# Nanobody mutations against a YD repeat-containing protein

The binder covers a largely hydrophobic surface of strands and loops, dotted with polar and charged side chains, on a YD repeat-containing protein from Pseudomonadota.

Target sequence: MRAMETKASQSLRYFTTYTGVALPFRLVNPIEEAELANRNTFIRASFDESGALIAFDKIVYGEIELSHRYAYDENGTLVGAEIVMPEEEPVVLRFDGAAAVSET

Starting nanobody (VHH): EVQLLESGGGLVQPGGSLRLSCAASGFTFSNVVMSWVRQAPGKGPEWVSAISPEGDATRYADSVKGRFTISRDNSKNTLYLQMNSLRAEDTAVYYCAKGFAGNIELLKYRGQGTLVTVSS

Here is the predicted structure of the unmutated complex.
């Protein structure tokens, strides 16, 4: 189930990369869609109306190399994440208070 | 298949230094957060440090901050931990792990570990 797909009507934004040691990652160096033609690698992301990052894809040579999807509670607190990389089983995480639990 | 192989542990006196290495394979190393976790005899696992996929951000447990340095070389698929000013309480088996800062529940992707013993 792709509950995060409910935000597909949000505008897409683009970035050159991401950073972080905990979820959600922070996206770095926003770029305009017109700049994509000159790049092998970029991040394609969507945000909800409050500005929270709900999903991103890392695109490398036209293929998705990494995807993150995030779910938040009504207070904006991260409660879930899905991480997908090619040829790997999806990693599904749920957050219970301060601790994350892998539910793959 | 994710494979992680730690090395560099040993016996060292208090105040000494060691550098741990972790060779990674079976996944796109540069896409993931990597962590060090340690487990002292008779204790539960303790998250030690994490580093972002590109190495530009790090985080440390308070118990090691200022003494340990995490780094990575994505061209060699290798994670490192430089441990300085070692103390007896740093004695533990050290594991590298595919996983996020402060979240020990994701340590199912870890190696066999390397033993660090700090003793006079």
């Amino acid at each position: 189930m792709r509950a995060m797909e409910t935000k597909a009507s949000q505008s897409l934004r683009y970035f050159t990369t991401y950073t972080g040691v905990a979820l959600p990652f922070r996206l770095v160096n926003p770029i305009e869609e017109a700049e994509l033609a000159n790049r092998n690698t970029f991040i394609r992301a969507s945000f909800d109306e409050s500005g929270a990052l709900i999903a991103f894809d890392k695109i490398v040579y036209g293929e998705i190399e990494l995807s993150h999807r995030y779910a938040y509670d009504e207070n904006g607190t991260l409660v879930g994440a899905e991480i997908v990389m090619p040829e790997e089983e999806p990693v599904v995480l749920r957050f219970d208070g301060a601790a994350a639990v892998s539910e793959t | 298949e994710v494979q992680l192989l730690e090395s560099g542990g040993g016996l060292v006196q208090p105040g000494g230094s060691l550098r741990l290495s972790c060779a990674a394979s079976g996944f796109t190393f540069s896409n993931v957060v990597m962590s060090w976790v340690r487990q002292a005899p008779g204790k539960g696992p303790e998250w030690v440090s994490a580093i972002s996929p590109e190495g530009d951000a790090t985080r440390y447990a308070d118990s090691v901050k200022g003494r340990f340095t995490i780094s990575r070389d994505n061209s060699k698929n290798t994670l490192y931990l430089q441990m300085n000013s070692l103390r007896a309480e740093d004695t533990a088996v050290y594991y590298c792990a595919k996983g996020f800062a402060g979240n020990i529940e994701l340590l199912k992707y870890r190696g066999q570990g390397t033993l660090v013993t700090v003793s006079s």

All structures and binding changes here are computed predictions, not laboratory measurements. Numbering is sequential along each chain rather than by an antibody scheme. Each mutant is made from the template, the best design so far, and only an improvement is carried forward.

## Val33 to Trp

Val33 in CDR1 rests against target Val21 and Phe25. The prediction is that Trp leaves the binder holding the target far less tightly. No reliable binding arrangement emerges, which suggests that the indole is too bulky for this spot.

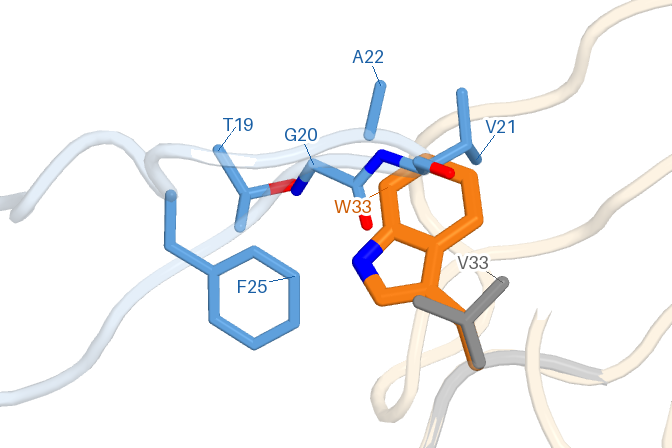
Val33 to Trp, overlaid on the template's pose near target Val21 and Phe25, with the old side chain gray, the new one orange and target residues blue. Each close-up shows one of several predicted models, with close polar atoms joined by dashes; the discussion ignores those that don't recur across predictions.

## Phe27 to Lys

Phe27 in CDR1 only grazes target Glu88. Lys, placed in the template, seems favorable to predicted binding and is carried forward. It makes no stable contact itself, but neighboring Thr28 now meets target Met85 and Glu88 and hydrogen-bonds to the latter. The benefit may come from a resettled loop.

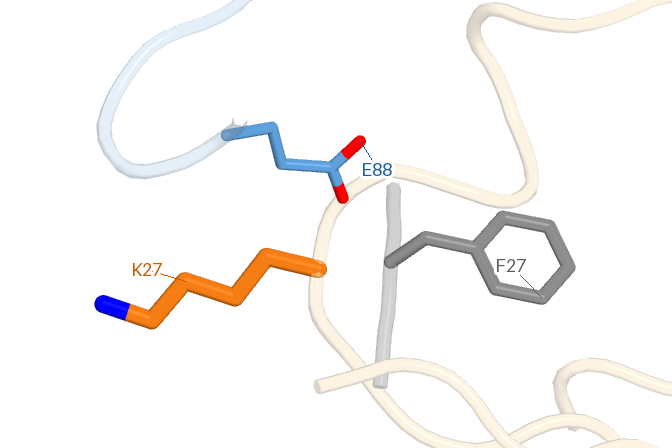
Phe27 to Lys, shown with target Glu88.

## Thr28 to Asp

Binder Thr28 touches target Met85 and hydrogen-bonds to Glu88. The Asp variant is predicted to bind worse. It keeps the Met85 contact but loses the hydrogen bond, and its negative charge near Glu88 likely adds repulsion.

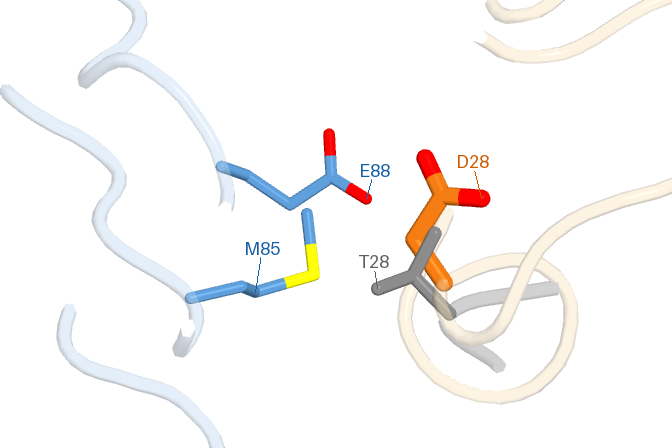
Thr28 to Asp, with target Met85 and Glu88.

## Glu105 to Lys

Glu105 in CDR3 lies against target Val101. Lys probably leaves modelled binding about as tight, so Glu stays. Lys finds no lasting partner, while binder Leu106 gains contact with target Ala100 and Ser102, perhaps offsetting the loss.

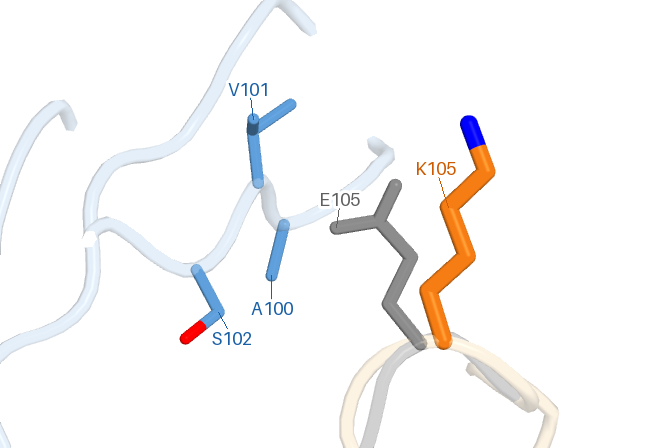
Glu105 to Lys, with target Ala100, Val101 and Ser102.

## Phe100 to Ala

Phe100 in CDR3 nestles among target Val21, Ala22, Leu23, Phe25, Ile83 and Leu93. Ala in its place appears highly unfavorable to predicted binding. The methyl group merely skims Val21, Ala22 and Leu23, presumably leaving a hydrophobic pocket unfilled. A new contact between binder Glu105 and target Ser102 does not compensate.

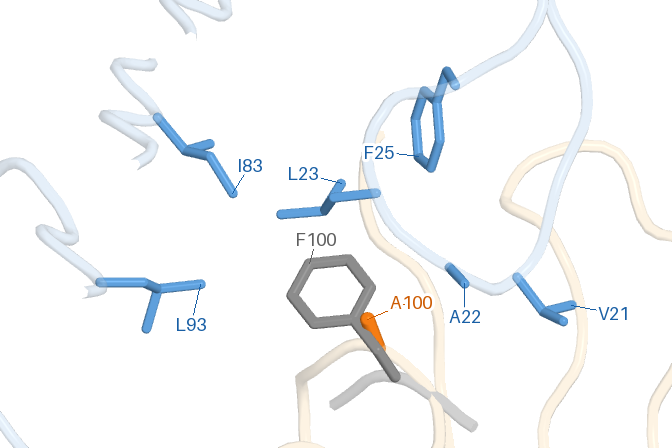
Phe100 to Ala, with target Val21, Ala22, Leu23, Phe25, Ile83 and Leu93.

## Glu54 to Asp

Glu54 in CDR2 brushes target Thr17, Tyr18 and Lys58. The Asp variant is expected to bind worse. Asp54 and binder Ser52 both form hydrogen bonds to target Thr19, while binder Asp56 loses its own. The shorter acid may be less well placed toward Lys58, though the contacts do not clearly explain the decline.

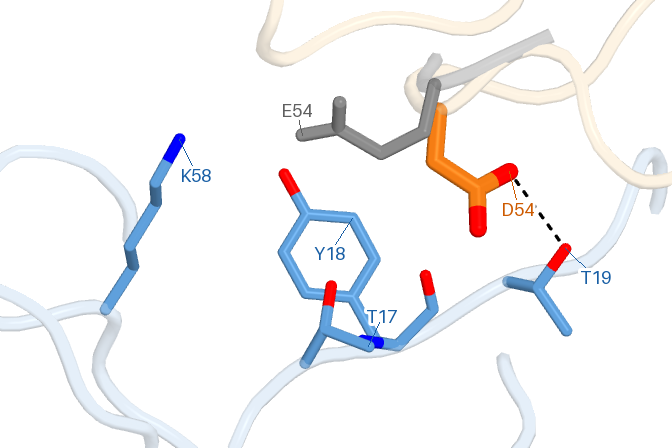
Glu54 to Asp, with target Thr17, Tyr18, Thr19 and Lys58.

## Asp56 to Leu

Asp56 in CDR2 hydrogen-bonds to target Thr19. Leu leaves computed binding about as tight and is not kept. It leans on Thr19 without that bond, binder Glu54 gains a salt bridge to target Lys58, and binder Asn103 loses its packing against target Ala100. These changes plausibly cancel.

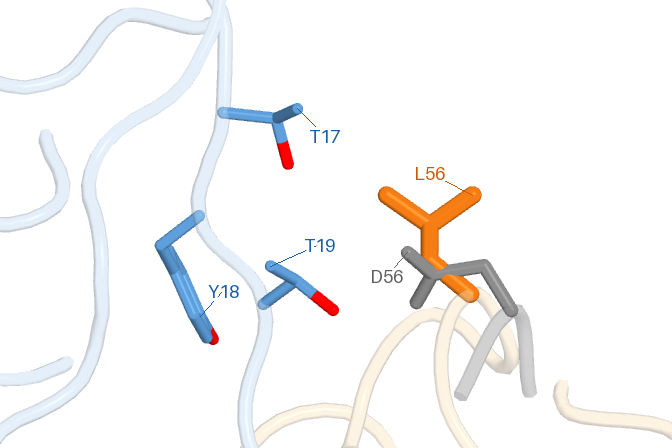
Asp56 to Leu, with target Thr17, Tyr18 and Thr19.

## Val33 to Ala

Binder Val33 sets its branched side chain against target Val21 and Phe25. In the template, Ala seems unfavorable to predicted binding. It only just reaches target Gly20 and Phe25. Binder Asn31 gains a backbone hydrogen bond to target Tyr18, while binder Thr28 loses its packing against target Glu88. Ala is likely too small to fill valine's space.

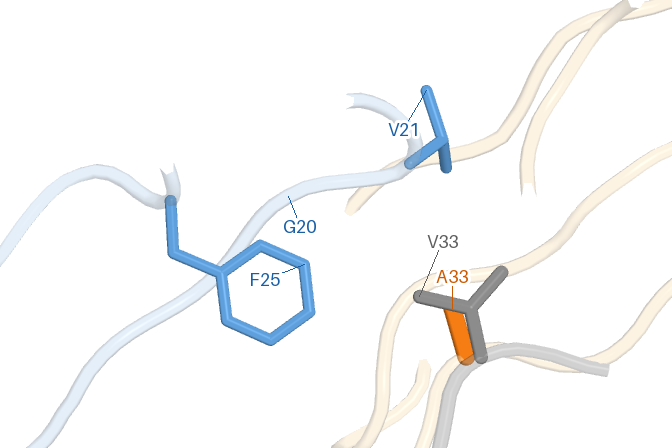
Val33 to Ala, with target Gly20, Val21 and Phe25.

## Lys108 to Tyr

Lys108 in CDR3 hydrogen-bonds to target Ser102. The Tyr variant is predicted to bind better and becomes the template. Tyr lies against target Val91, and binder Leu106 gains contact with target Phe95 and Ala100. This added hydrophobic contact apparently outweighs the lost hydrogen bond and the loosening of binder Ser52 from target Gly20 and binder Asn103 from target Ala100.

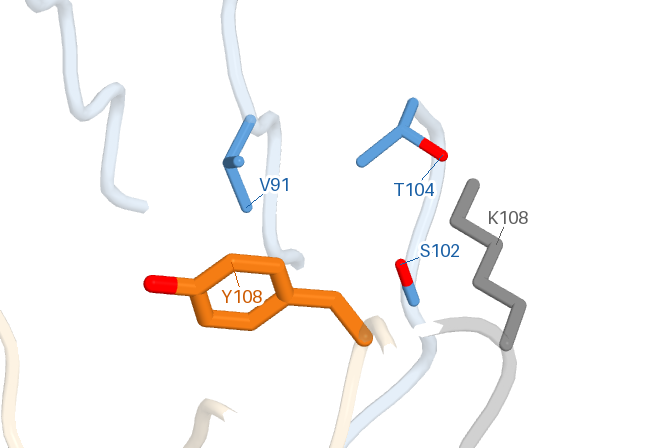
Lys108 to Tyr, with the old binder overlaid on the new pose near target Val91, Ser102 and Thr104.

## Ser52 to Thr

Ser52 in CDR2 lightly contacts target Thr19, Gly20 and Val21. Thr is expected to leave the binder attached far less tightly. The complex is too uncertain to assign contacts. Even one added methyl group may crowd this stretch of the target.

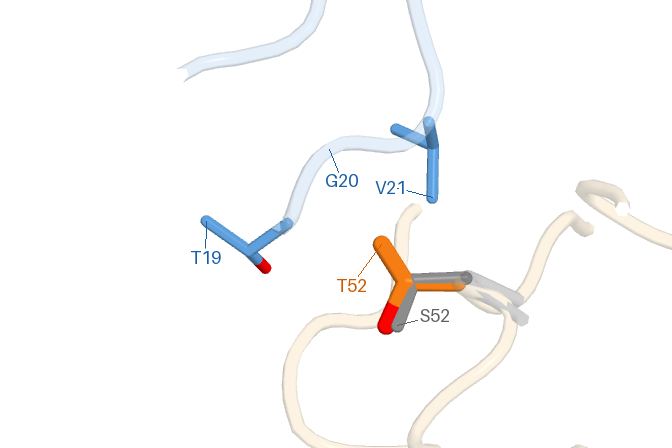
Ser52 to Thr, overlaid on the template's pose near target Thr19, Gly20 and Val21.

## Tyr108 to Val

Binder Tyr108 rests on target Val91. Val at this position appears strongly unfavorable to modelled binding. It holds no consistent contact, and binder Glu105 loses touch with target Ala100. Hydrophobicity alone seems insufficient without the length to reach the target, which both Lys and Tyr have.

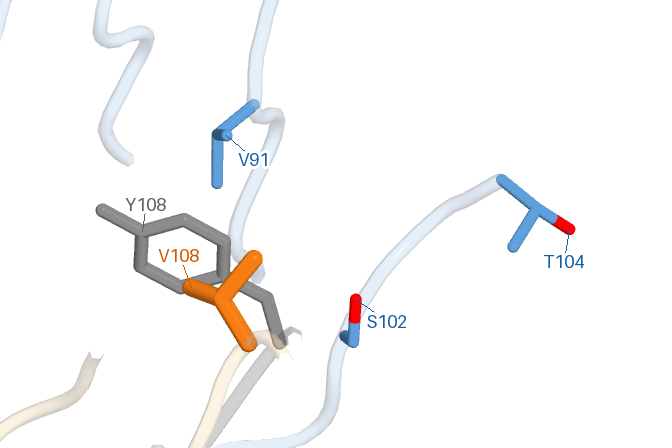
Tyr108 to Val, with target Val91, Ser102 and Thr104.

## Ser52 to Pro

Binder Ser52 sits at the edge of contact with target Thr19, Gly20 and Val21. The Pro variant is predicted to bind much worse. Pro meets Val21, while binder Glu105 loses its contact with target Ala100. The rigid ring, which lacks serine's hydroxyl and backbone NH, may distort CDR2.

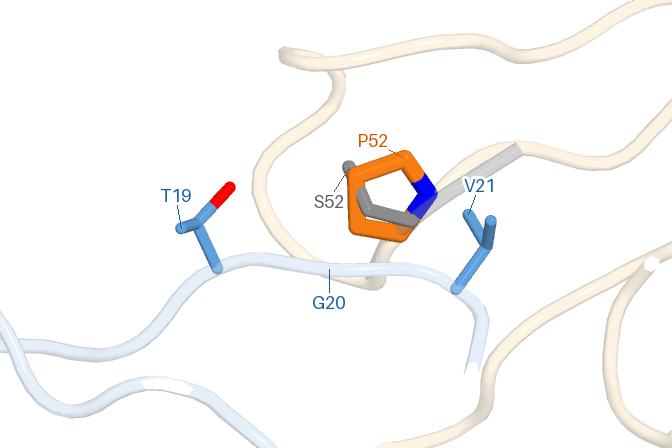
Ser52 to Pro, with target Thr19, Gly20 and Val21.

## Ser52 to His

The small side chain of binder Ser52 skirts target Thr19 through Val21. His probably leaves computed binding far weaker. The binder has no dependable placement, consistent with too little room for an imidazole ring.

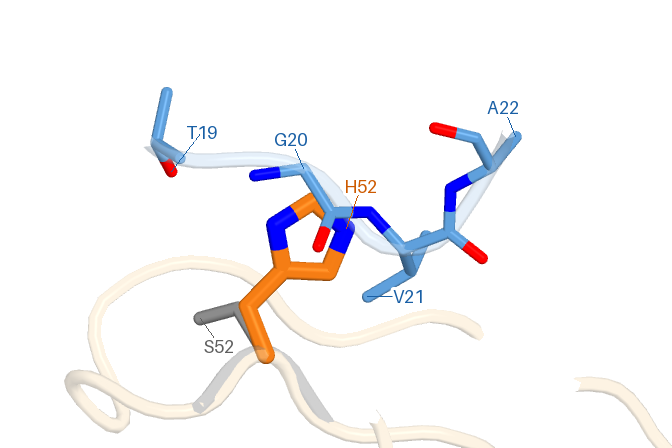
Ser52 to His, overlaid on the template's pose near target Thr19 through Ala22.

## Phe100 to Leu

Binder Phe100 spans target Val21, Ala22, Leu23, Phe25, Ile83 and Leu93. Leu, placed in the template, seems unfavorable to predicted binding. Of those partners it retains only Leu23, while binder Ser52 regains target Gly20. Leu is hydrophobic but apparently cannot fill the pocket as a broad aromatic ring does.

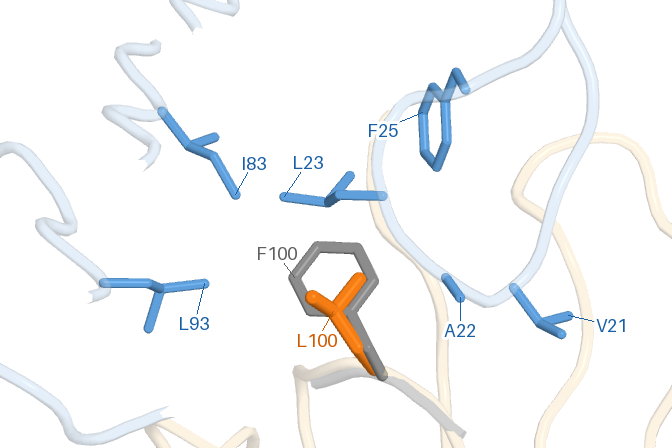
Phe100 to Leu, with target Val21, Ala22, Leu23, Phe25, Ile83 and Leu93.

## Val33 to Trp, alongside Lys27 and Tyr108

In the current template, Val33 still contacts target Val21 and Phe25. The Trp variant is expected to bind far worse, again without a trustworthy complex. Taken with the Ala mutant, this points to a space that suits a side chain of about valine's size.

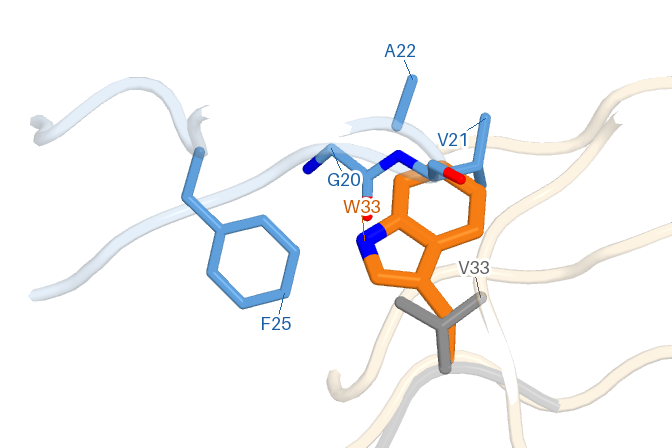
Val33 to Trp, overlaid on the template's pose near target Gly20, Val21, Ala22 and Phe25.

## Thr28 to Lys

Binder Thr28 lies against target Met85 and Glu88, hydrogen-bonding to the latter. Lys is predicted to leave the binder holding less tightly. It trades both partners for a salt bridge with target Glu65. Binder Ser52 regains target Gly20, and binder Glu105 loses target Ala100. Since both Asp and Lys fall short, threonine's compact shape and hydroxyl likely matter more than charge.

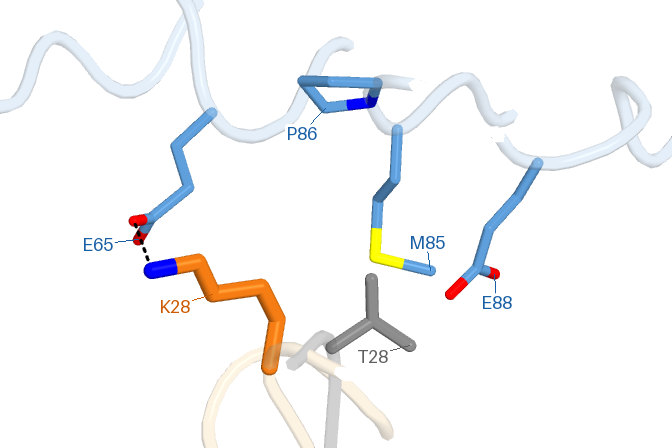
Thr28 to Lys, with target Glu65, Met85, Pro86 and Glu88.

## Glu54 to Arg

Binder Glu54 now has only a glancing contact with target Lys58. Arg appears very unfavorable to modelled binding, and no convincing complex results. Repulsion from Lys58 is a plausible cause. Together with the Asp mutant, this suggests that both charge and length count here.

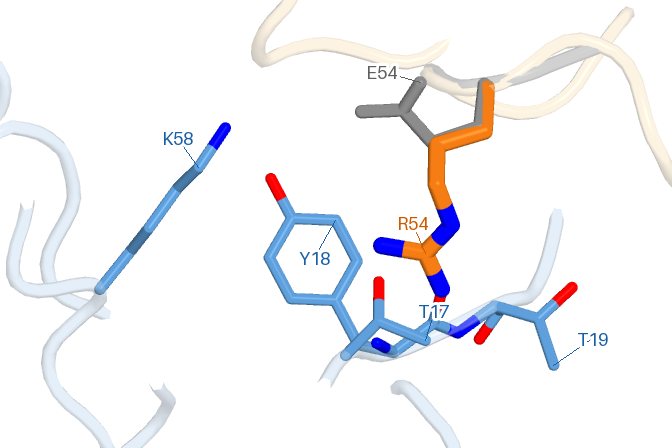
Glu54 to Arg, overlaid on the template's pose near target Thr17, Tyr18, Thr19 and Lys58.

## Asn103 to Gly

Asn103 in CDR3 grazes target Ala99 and Ala100. The Gly variant is predicted to bind about equally, so Asn stays. Gly makes no persistent contact, implying that this side chain contributes little.

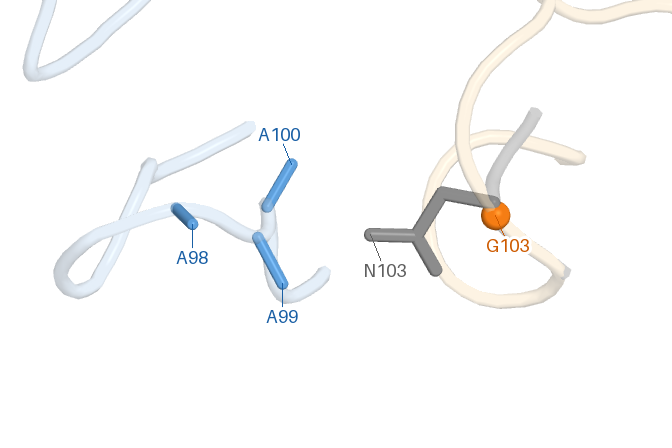
Asn103 to Gly, with target Ala98, Ala99 and Ala100.

## Phe100 to Arg

Binder Phe100 occupies the pocket formed by target Val21, Ala22, Leu23, Phe25, Ile83 and Leu93. Arg probably leaves predicted binding far weaker. The binder cannot be placed reliably, likely because burying a charge among nonpolar residues is costly.

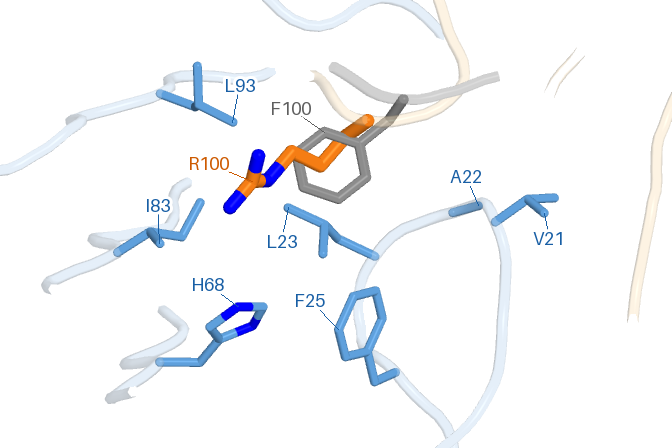
Phe100 to Arg, overlaid on the template's pose near target Leu23, Phe25, His68, Ile83 and Leu93.

## The final design and what the target wants

The best design carries Phe27 to Lys and Lys108 to Tyr. It is predicted to bind far better than the starting nanobody, with a confidently modelled interface.

Final sequence: EVQLLESGGGLVQPGGSLRLSCAASGKTFSNVVMSWVRQAPGKGPEWVSAISPEGDATRYADSVKGRFTISRDNSKNTLYLQMNSLRAEDTAVYYCAKGFAGNIELLYYRGQGTLVTVSS

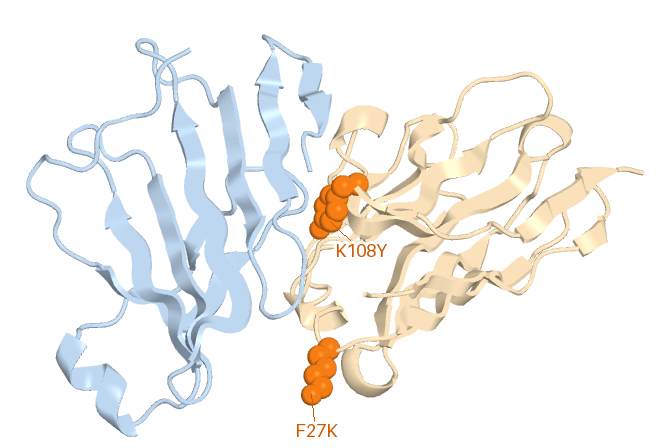
The final complex, with the target pale blue, the binder pale orange and the mutated side chains, Lys27 and Tyr108, as orange spheres.

The predictions favor a closely fitted hydrophobic center: aromatic Phe at binder position 100 to fill the pocket, and medium-sized Val at 33 against target Val21 and Phe25. Binder Ala50, Pro53, Arg59 and Ala101 also contact this patch, the last through a backbone hydrogen bond to target Val21, but none is tested by mutation.

Around that center, they favor a long aromatic side chain at binder position 108 to reach target Val91, Thr at 28 to hydrogen-bond with target Glu88, small Ser at 52, and Glu at 54 near target Lys58. Lys is preferred to Phe at 27, apparently for an indirect reason. Binder positions 56, 103 and 105 each tolerate the one substitution tried.

The predictions argue against shrinking or charging binder position 100, making 33 much larger or smaller, adding bulk or rigidity at 52, charging 28, shortening 54 or reversing its charge, and shortening 108. A new hydrogen bond or salt bridge does not ensure better predicted binding when it displaces existing contacts.